The starting design is a 94-residue minibinder set against a bacterial protein annotated as DNA mismatch repair protein MutT. Every structure and every effect described here is computed, and no binding has been measured.

The target sequence is: MLDYYPDPSGVTIDDLRVAVSAFVWDDKGRLLLQQRGDNGYWCFPGGGVERGESVTDALCREVWEETGGYTIRPGRLIGVYSDPRNFQLVRYPEGNVVHYVTIVIEAILTGGTPTLCDETRAIDWRLPDELPEPFVPSHRLRLSDALTRRESAFIR

The starting binder is: HLTEQERARRRLFARSDALYRLFLAYKKLAREHGGPRGEEYERFLERIRRAMRPALRARAQGDEEEDAEITRQMEEVAERLAELSEELAEALAQ

The two are predicted to dock like this:
């Protein structure tokens, strides 16, 4: 299993990347979740920003690619999450450690059928206080921030 | 019992499902092949991503007419690519 939370002291960081993550709401106050096929952990959709993409382009693309063709309308910025001490270092199975600057954006669903569109992943809609287990712990901090409904974005 | 608007949305979602399946087929082929062939599949995948970006942006902004037109054009391109690739046709059959 990947070690999402290496202690930054004594860790060599091999790469620095920009990522996006989406908090997609439906009209019943539920959040879009996906289950990883490799480890069974639940998380919010997201992924890396590619060269030539805006943040909103990447957000829309990642949701579409990962969720079976869902489309969204991006909304408010929840925050920017960059601190290596706060779940922004990821160690991969090959041993490399990537430092992510993650931009978390709220969005609403605009299209797509809520069905499985990738045979290795599951999708579900859950109220924020009914998250399934196991859940990626770093994503819980981001959810806690989102639920404060603070007008200014978090800088972490 | 579906309204006309709901039936139109279902037809649009079905087209998006077809495009998504084509995307997954090229993603599978690009993952399975290295060298020049793998690079060719990656270029097709990138073309799909670039073509889809305006449609996803139009959908994000609520521009249903532009979304439908771009999606139609993208589906036509995808069908022609499938005709040109025996490996893609095989992947889509699975």
């Amino acid at each position: 299993m990947l070690d999402y939370y290496p202690d930054p002291s004594g860790v060599t960081i091999d790469d620095l990347r920009v990522a996006v993550s989406a908090f997609v709401w439906d009209d019943k106050g539920r959040l879009l979740l996906q289950q990883r096929g490799d480890n069974g952990y639940w998380c919010f959709p997201g992924g890396g920003v590619e060269r030539g993409e805006s943040v909103t382009d990447a957000l829309c693309r990642e949701v579409w690619e990962e969720t079976g063709g869902y489309t969204i309308r991006p909304g408010r910025l929840i925050g920017v999450y960059s601190d290596p001490r706060n779940f922004q270092l990821v160690r991969y199975p090959e041993g490399n450690v990537v430092h992510y600057v993650t931009i978390v954006i709220e969005a609403i669903l605009t299209g797509g059928t809520p069905t499985l569109c990738d045979e290795t992943r599951a999708i579900d809609w859950r109220l924020p206080d009914e998250l399934p287990e196991p859940f990626v712990p770093s994503h819980r901090l981001r959810l806690s921030d989102a639920l404060t409904r603070r007008e200014s974005a978090f800088i972490r | 019992h579906l309204t006309e608007q709901e039936r139109a949305r279902r037809r649009l979602f079905a087209r998006s499902d077809a495009l998504y399946r084509l995307f997954l087929a090229y993603k599978k082929l690009a993952r399975e092949h290295g060298g020049p062939r793998g690079e060719e599949y990656e270029r097709f995948l990138e073309r799909i991503r670039r073509a889809m970006r305006p449609a996803l942006r139009a959908r994000a902004q609520g521009d249903e007419e532009e979304d439908a037109e771009i999606t139609r054009q993208m589906e036509e391109v995808a069908e022609r690519l499938a005709e040109l690739s025996e490996e893609l046709a095989e992947a889509l059959a699975q």

Two binder helices face the target. From the first, Tyr20 and Phe23 lie against the target's Trp64 and Glu65, and Phe13 rests on its Gly111. From the second, Met52 and Leu56 also meet Trp64, while Arg49, Arg53 and Arg57 form salt bridges with the target's Glu65, Glu53 and Asp57, respectively. This design is our first reference, meaning the best so far, on which each variant is built and against which it is judged.

## Tyr20 to Val

We begin with Tyr20 to Val, in the first helix, and predicted binding is about the same. The tyrosine lies across the target's Trp64, Glu65, Gly68 and Gly69 and hydrogen bonds to the Glu65 backbone. Valine keeps only Trp64 and Gly68, which suggests that a small nonpolar group supplies much of what matters here. The reference stays.

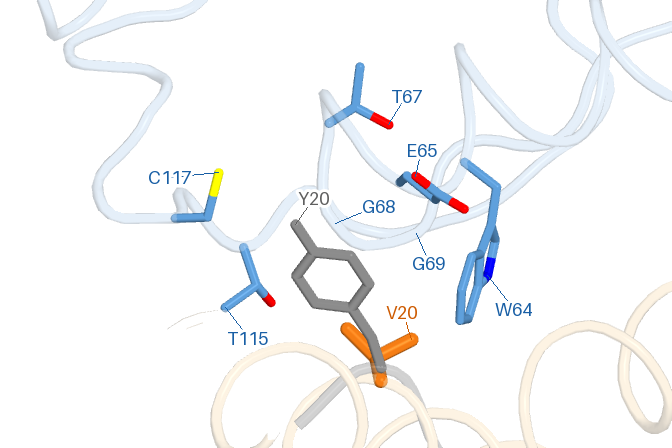
Tyr20 to Val near the target's Trp64, Glu65 and Gly68, with the old side chain gray, the new one orange and target residues blue. These views use one predicted model apiece and draw its polar contacts as dashes; a bond that most other predictions lack is treated as absent in the text.

## Leu24 to Ala and Arg49 to His

Combining Leu24 to Ala with Arg49 to His gives a negative predicted effect. In the reference, Leu24 grazes the target's Cys117 and Arg49 pairs with its Glu65. The variant cannot be placed reliably. Histidine, shorter and mostly uncharged, would probably lose the salt bridge, but either mutation could be responsible.

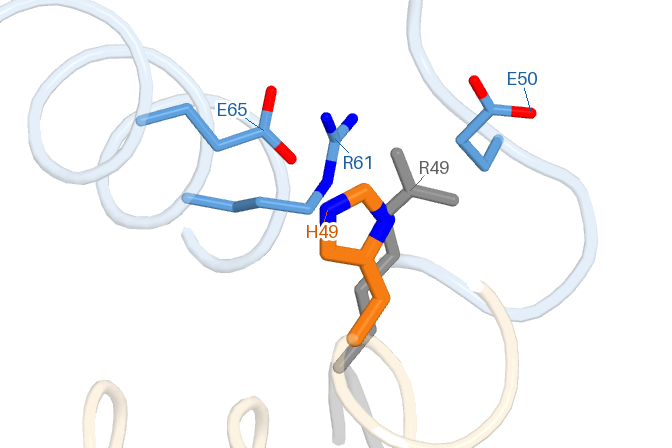
Arg49 to His, with the target's Glu50, Arg61 and Glu65.

## Leu56 to Asp

With Leu56 to Asp, in the second helix, the design is predicted to bind far worse. Leucine sits against the target's Cys60 and Trp64, whereas the variant has no dependable placement. Burying a carboxylate against these nonpolar side chains would likely be costly.

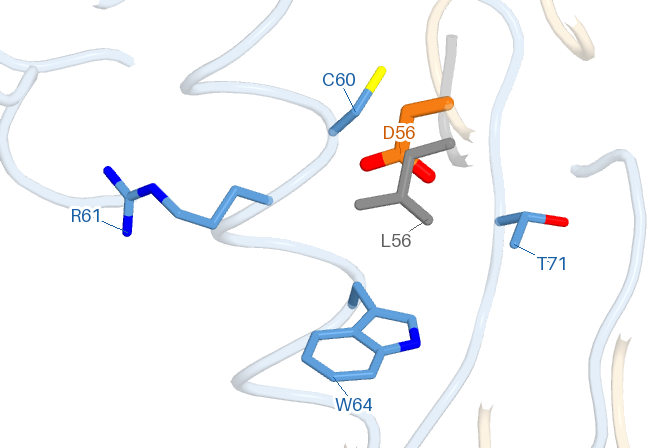
Leu56 to Asp beside the target's Cys60 and Trp64.

## Leu56 to Val

Leu56 to Val also has a strongly negative predicted effect, again leaving the binder's position uncertain. Valine is nonpolar, so that property alone is not enough. Being shorter and branched close to the backbone, it may fit Cys60 and Trp64 less well, and it is also less suited to a helix.

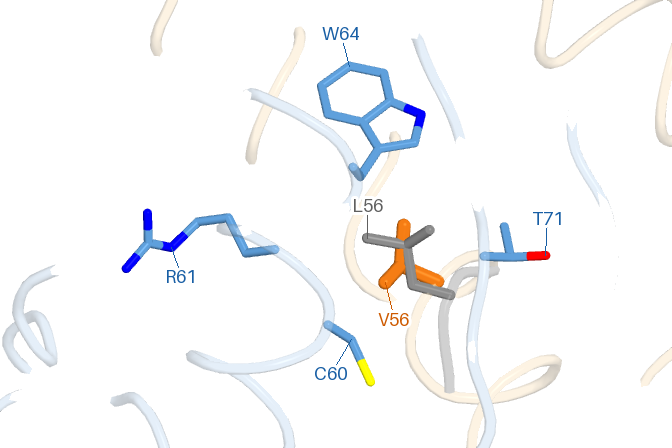
Leu56 to Val beside the target's Cys60, Arg61 and Trp64.

## Tyr20 to Asn and Phe23 to Lys

This variant carries Tyr20 to Asn and Phe23 to Lys, and it is predicted to bind much worse. Both original rings cover the target's Trp64 and Glu65, and with polar replacements no clear arrangement emerges. Loss of nonpolar cover for the tryptophan is a plausible cause, though we cannot divide it between the mutations.

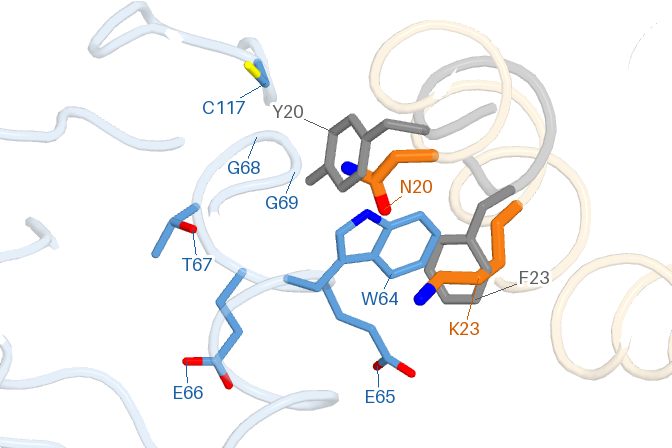
Tyr20 to Asn and Phe23 to Lys, laid onto the reference pose near the target's Trp64 and Glu65.

## Leu19 to Ile and Leu56 to Lys

For Leu19 to Ile together with Leu56 to Lys, the predicted effect is strongly negative. Leu19 only brushes the target's Trp64, while Leu56 presses against both it and Cys60. The new complex is too uncertain to read. Given the other substitutions at position 56, the lysine is the likelier culprit, but it is not tested alone.

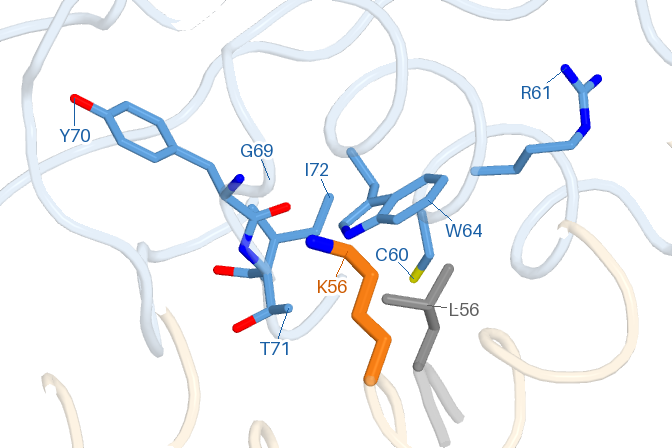
Leu56 to Lys, laid onto the reference pose near the target's Cys60, Trp64 and Thr71.

## Arg49 to Tyr

Changing Arg49 to Tyr gives a design predicted to bind far worse. The arginine forms a salt bridge with the target's Glu65, which a neutral tyrosine cannot do, and the variant finds no convincing position. Together with the histidine variant, this suggests a need for a long, positive side chain.

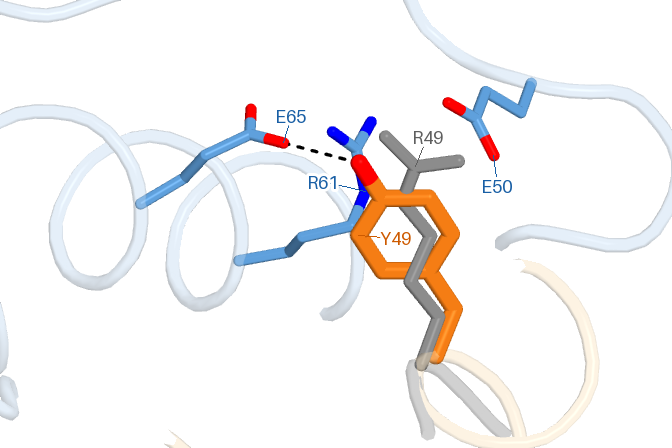
Arg49 to Tyr, with the target's Glu50, Arg61 and Glu65.

## Tyr20 to Glu

The predicted effect of Tyr20 to Glu is large and negative. Tyrosine covers the target's Trp64 and the neighboring glycines, but with glutamate the docking is unresolved. Since valine is tolerated, the trouble is probably a negative charge on a nonpolar patch, close to the target's own Glu65.

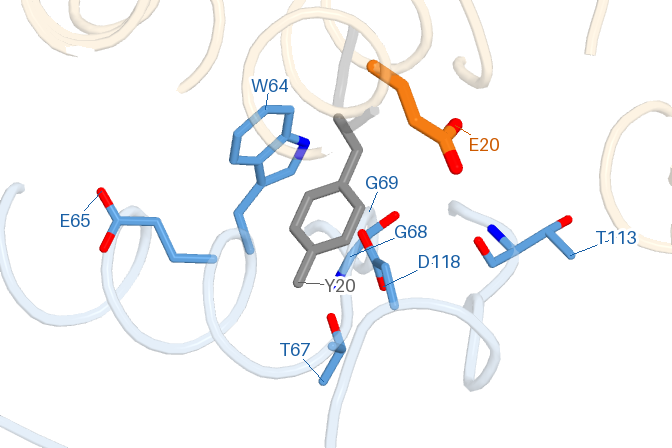
Tyr20 to Glu near the target's Trp64, Glu65 and Gly68.

## Asp17 to Gln

Next comes Asp17 to Gln, in the first helix, and this variant is predicted to bind better. Aspartate makes no lasting contact, whereas glutamine hydrogen bonds to the backbone of the target's Gly68. Its extra length and its ability to donate hydrogen bonds seem to suit this loop, where glycine leaves the backbone accessible. This variant becomes the reference.

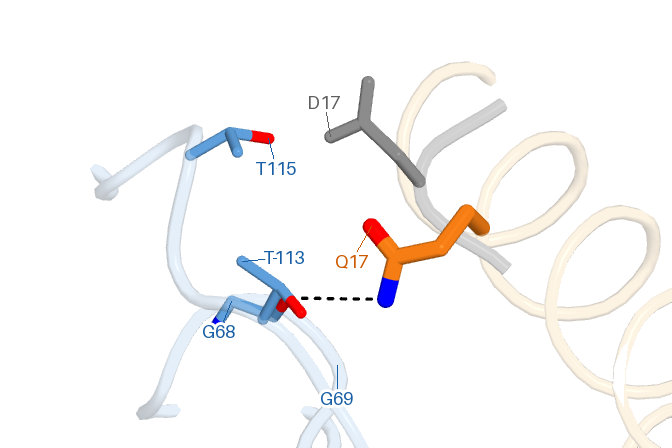
Asp17 to Gln near the target's Gly68, Gly69 and Thr113.

## Phe13 to Gln and Arg59 to Leu

Phe13 to Gln and Arg59 to Leu together have a strongly positive predicted effect. In the current reference, Phe13 rests on the target's Gly112. Glutamine instead lies against Gly111 and hydrogen bonds to Thr71 and the Thr110 backbone. At binder position 59, leucine keeps arginine's packing on Thr71 but gives up its hydrogen bond to Thr110.

Elsewhere, the binder's Leu24 settles onto Cys117, and its Arg53 bonds to the Gly52 backbone. An amide may suit this polar edge better than a ring, but the credit belongs to the pair. Both mutations are carried forward.

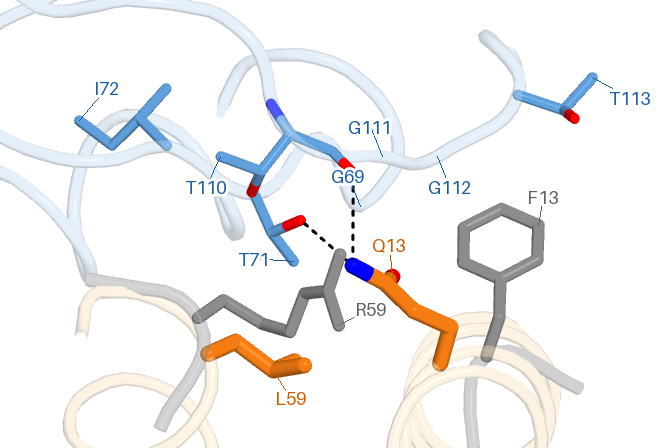
Phe13 to Gln and Arg59 to Leu around the target's Thr71, Thr110 and Gly111.

## Leu24 to Gln

With Leu24 to Gln, the binder is predicted to bind worse. Leucine lies against the target's Cys117, while glutamine leaves it and only skims Glu65. Polar contacts shift elsewhere, including a new bond from the binder's Arg9 to the Thr110 backbone, but apparently do not make up for the lost nonpolar contact.

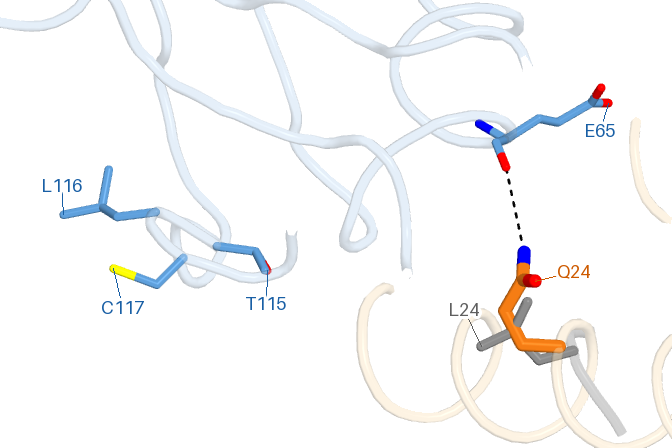
Leu24 to Gln, with the target's Glu65, Thr115 and Cys117.

## Ala60 to Gly

Ala60 to Gly, in the second helix, leaves predicted binding essentially unchanged. Alanine makes only glancing contact with the target's Ile72, Arg73 and Pro74, and glycine forms a backbone hydrogen bond to Arg73. The methyl group seems to contribute little, and the reference keeps its alanine.

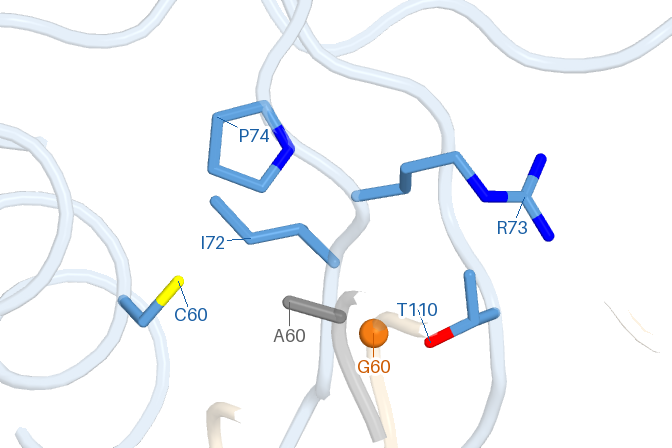
Ala60 to Gly near the target's Ile72, Arg73 and Pro74.

## Gln13 to Ile

For Gln13 to Ile, the predicted effect is negative. Isoleucine still touches the target's Gly111 but cannot make glutamine's hydrogen bonds to Thr71 and Thr110. Along the same helix, the binder's Ser16 loses its bond to Trp64 and Leu24 leaves Cys117, although other polar contacts appear. This supports a role for hydrogen bonding at position 13, without telling us what Leu59 contributes.

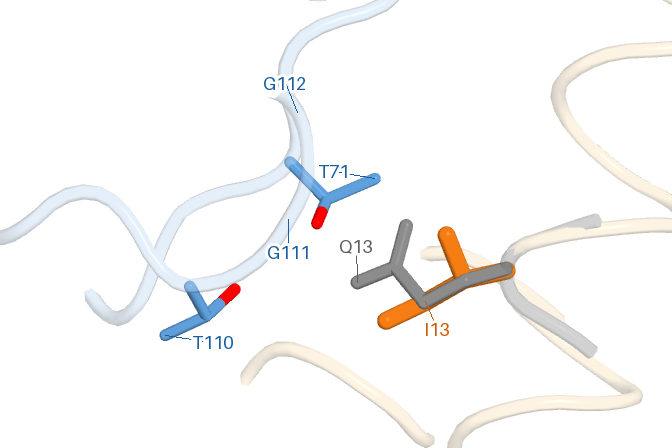
Gln13 to Ile near the target's Thr71, Thr110 and Gly111.

## Asp63 to Trp

Asp63 to Trp, in a binder loop, is predicted to bind far worse. Aspartate just reaches the target's Arg73, and tryptophan makes no consistent contact. Farther away, the binder's Tyr20 and Phe23 lose their contacts with Glu65. The local contacts do not explain so large an effect, though the loop itself may be disturbed.

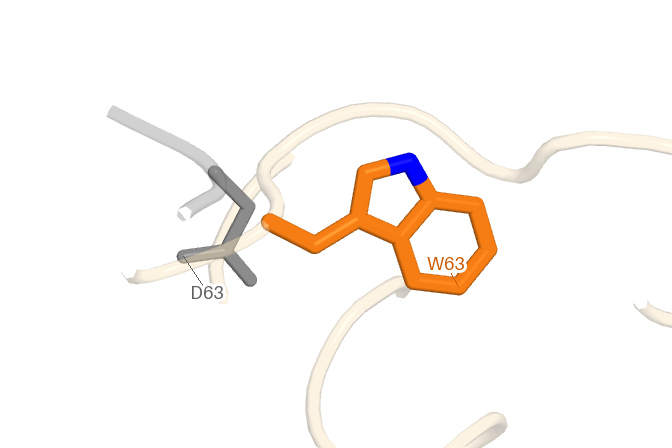
Asp63 to Trp, with the old binder laid onto the new pose and no target residue close enough to draw.

## Leu56 to Val on the current reference

We return to Leu56 to Val, and the predicted effect is again strongly negative. This time valine can be seen against the target's Cys60 and Trp64, just like leucine. Among other shifts, however, the binder's Leu24 loses Cys117 and its Arg31 loses a salt bridge to Asp118. Perhaps the shorter side chain changes how the whole binder is seated.

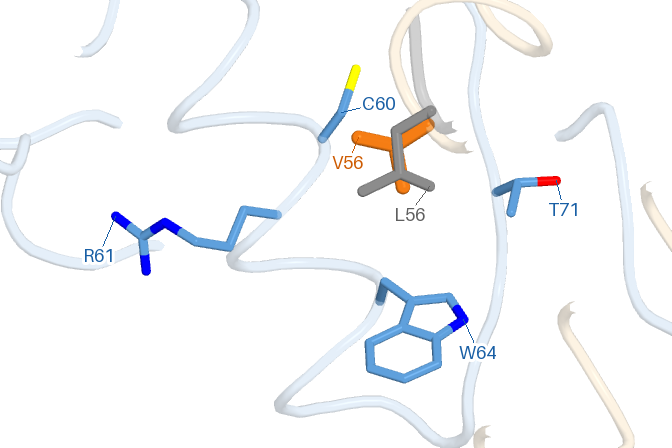
Leu56 to Val, with the target's Cys60, Trp64 and Thr71.

## Tyr20 to Val on the current reference

Tyr20 to Val, made on the current reference, is predicted to bind better. Valine gives up tyrosine's hydrogen bonds to the backbone of the target's Glu65 and Gly68 but stays against Trp64, Gly68 and Gly69. Meanwhile the binder's Gln17 gains a bond to Thr113, Leu24 reaches Thr115, and Leu56 meets Arg61.

The smaller side chain may let the helices settle closer. The same mutation made little difference at the start, so its value appears to depend on the mutations acquired since. It is kept.

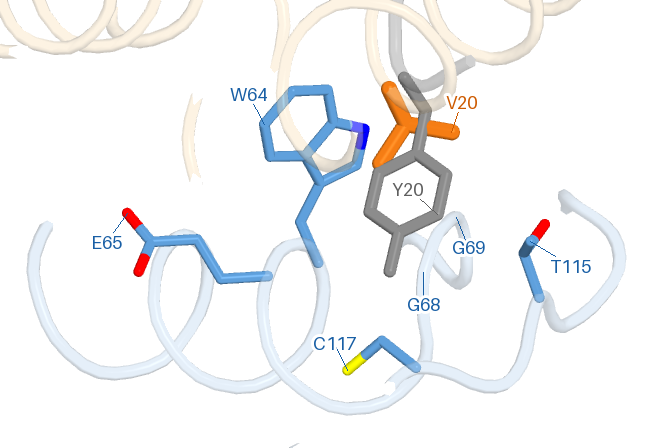
Tyr20 to Val, with the target's Trp64, Gly68 and Gly69.

## What this target wants

The best design carries Phe13 to Gln, Asp17 to Gln, Tyr20 to Val and Arg59 to Leu. Its interface is modelled with confidence, and it is predicted to bind far better than the starting design.

Its sequence is: HLTEQERARRRLQARSQALVRLFLAYKKLAREHGGPRGEEYERFLERIRRAMRPALRALAQGDEEEDAEITRQMEEVAERLAELSEELAEALAQ

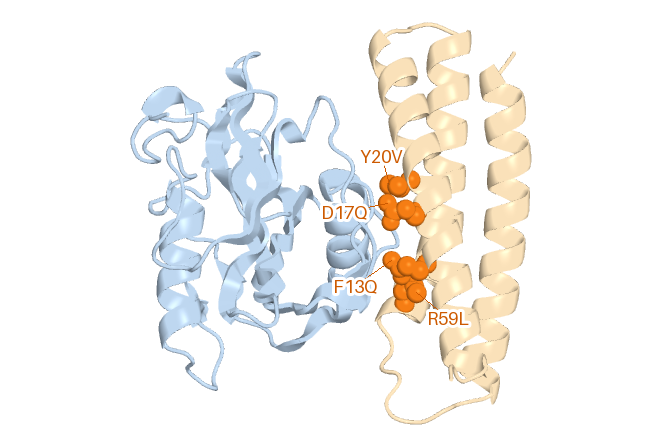
The final complex, with the target pale blue, the binder pale orange and the side chains that differ from the start as orange spheres.

The predictions favor a nonpolar cluster around the target's Trp64, made from binder residues Val20, Phe23, Ile48, Met52 and Leu56. Leucine is preferred at 56, and a compact nonpolar residue suits 20 once the other mutations are present. Nearby, Leu24 covers the target's Thr115 and Cys117, and Leu59 rests on its Thr71, though Leu59 is never tested alone.

Around this cluster, the predictions favor glutamines at binder positions 13 and 17, which hydrogen bond to the target's Thr71, Gly68 and Thr113, and arginine at 49 to pair with its Glu65. The binder's Lys27, Arg31 and Arg57 also pair with the target's Glu119, Asp118 and Asp57, but their importance is untested.

The predictions argue against charged residues facing Trp64, valine at binder position 56, a polar residue at 24, isoleucine at 13, giving up the arginine at 49, and tryptophan in the loop at 63.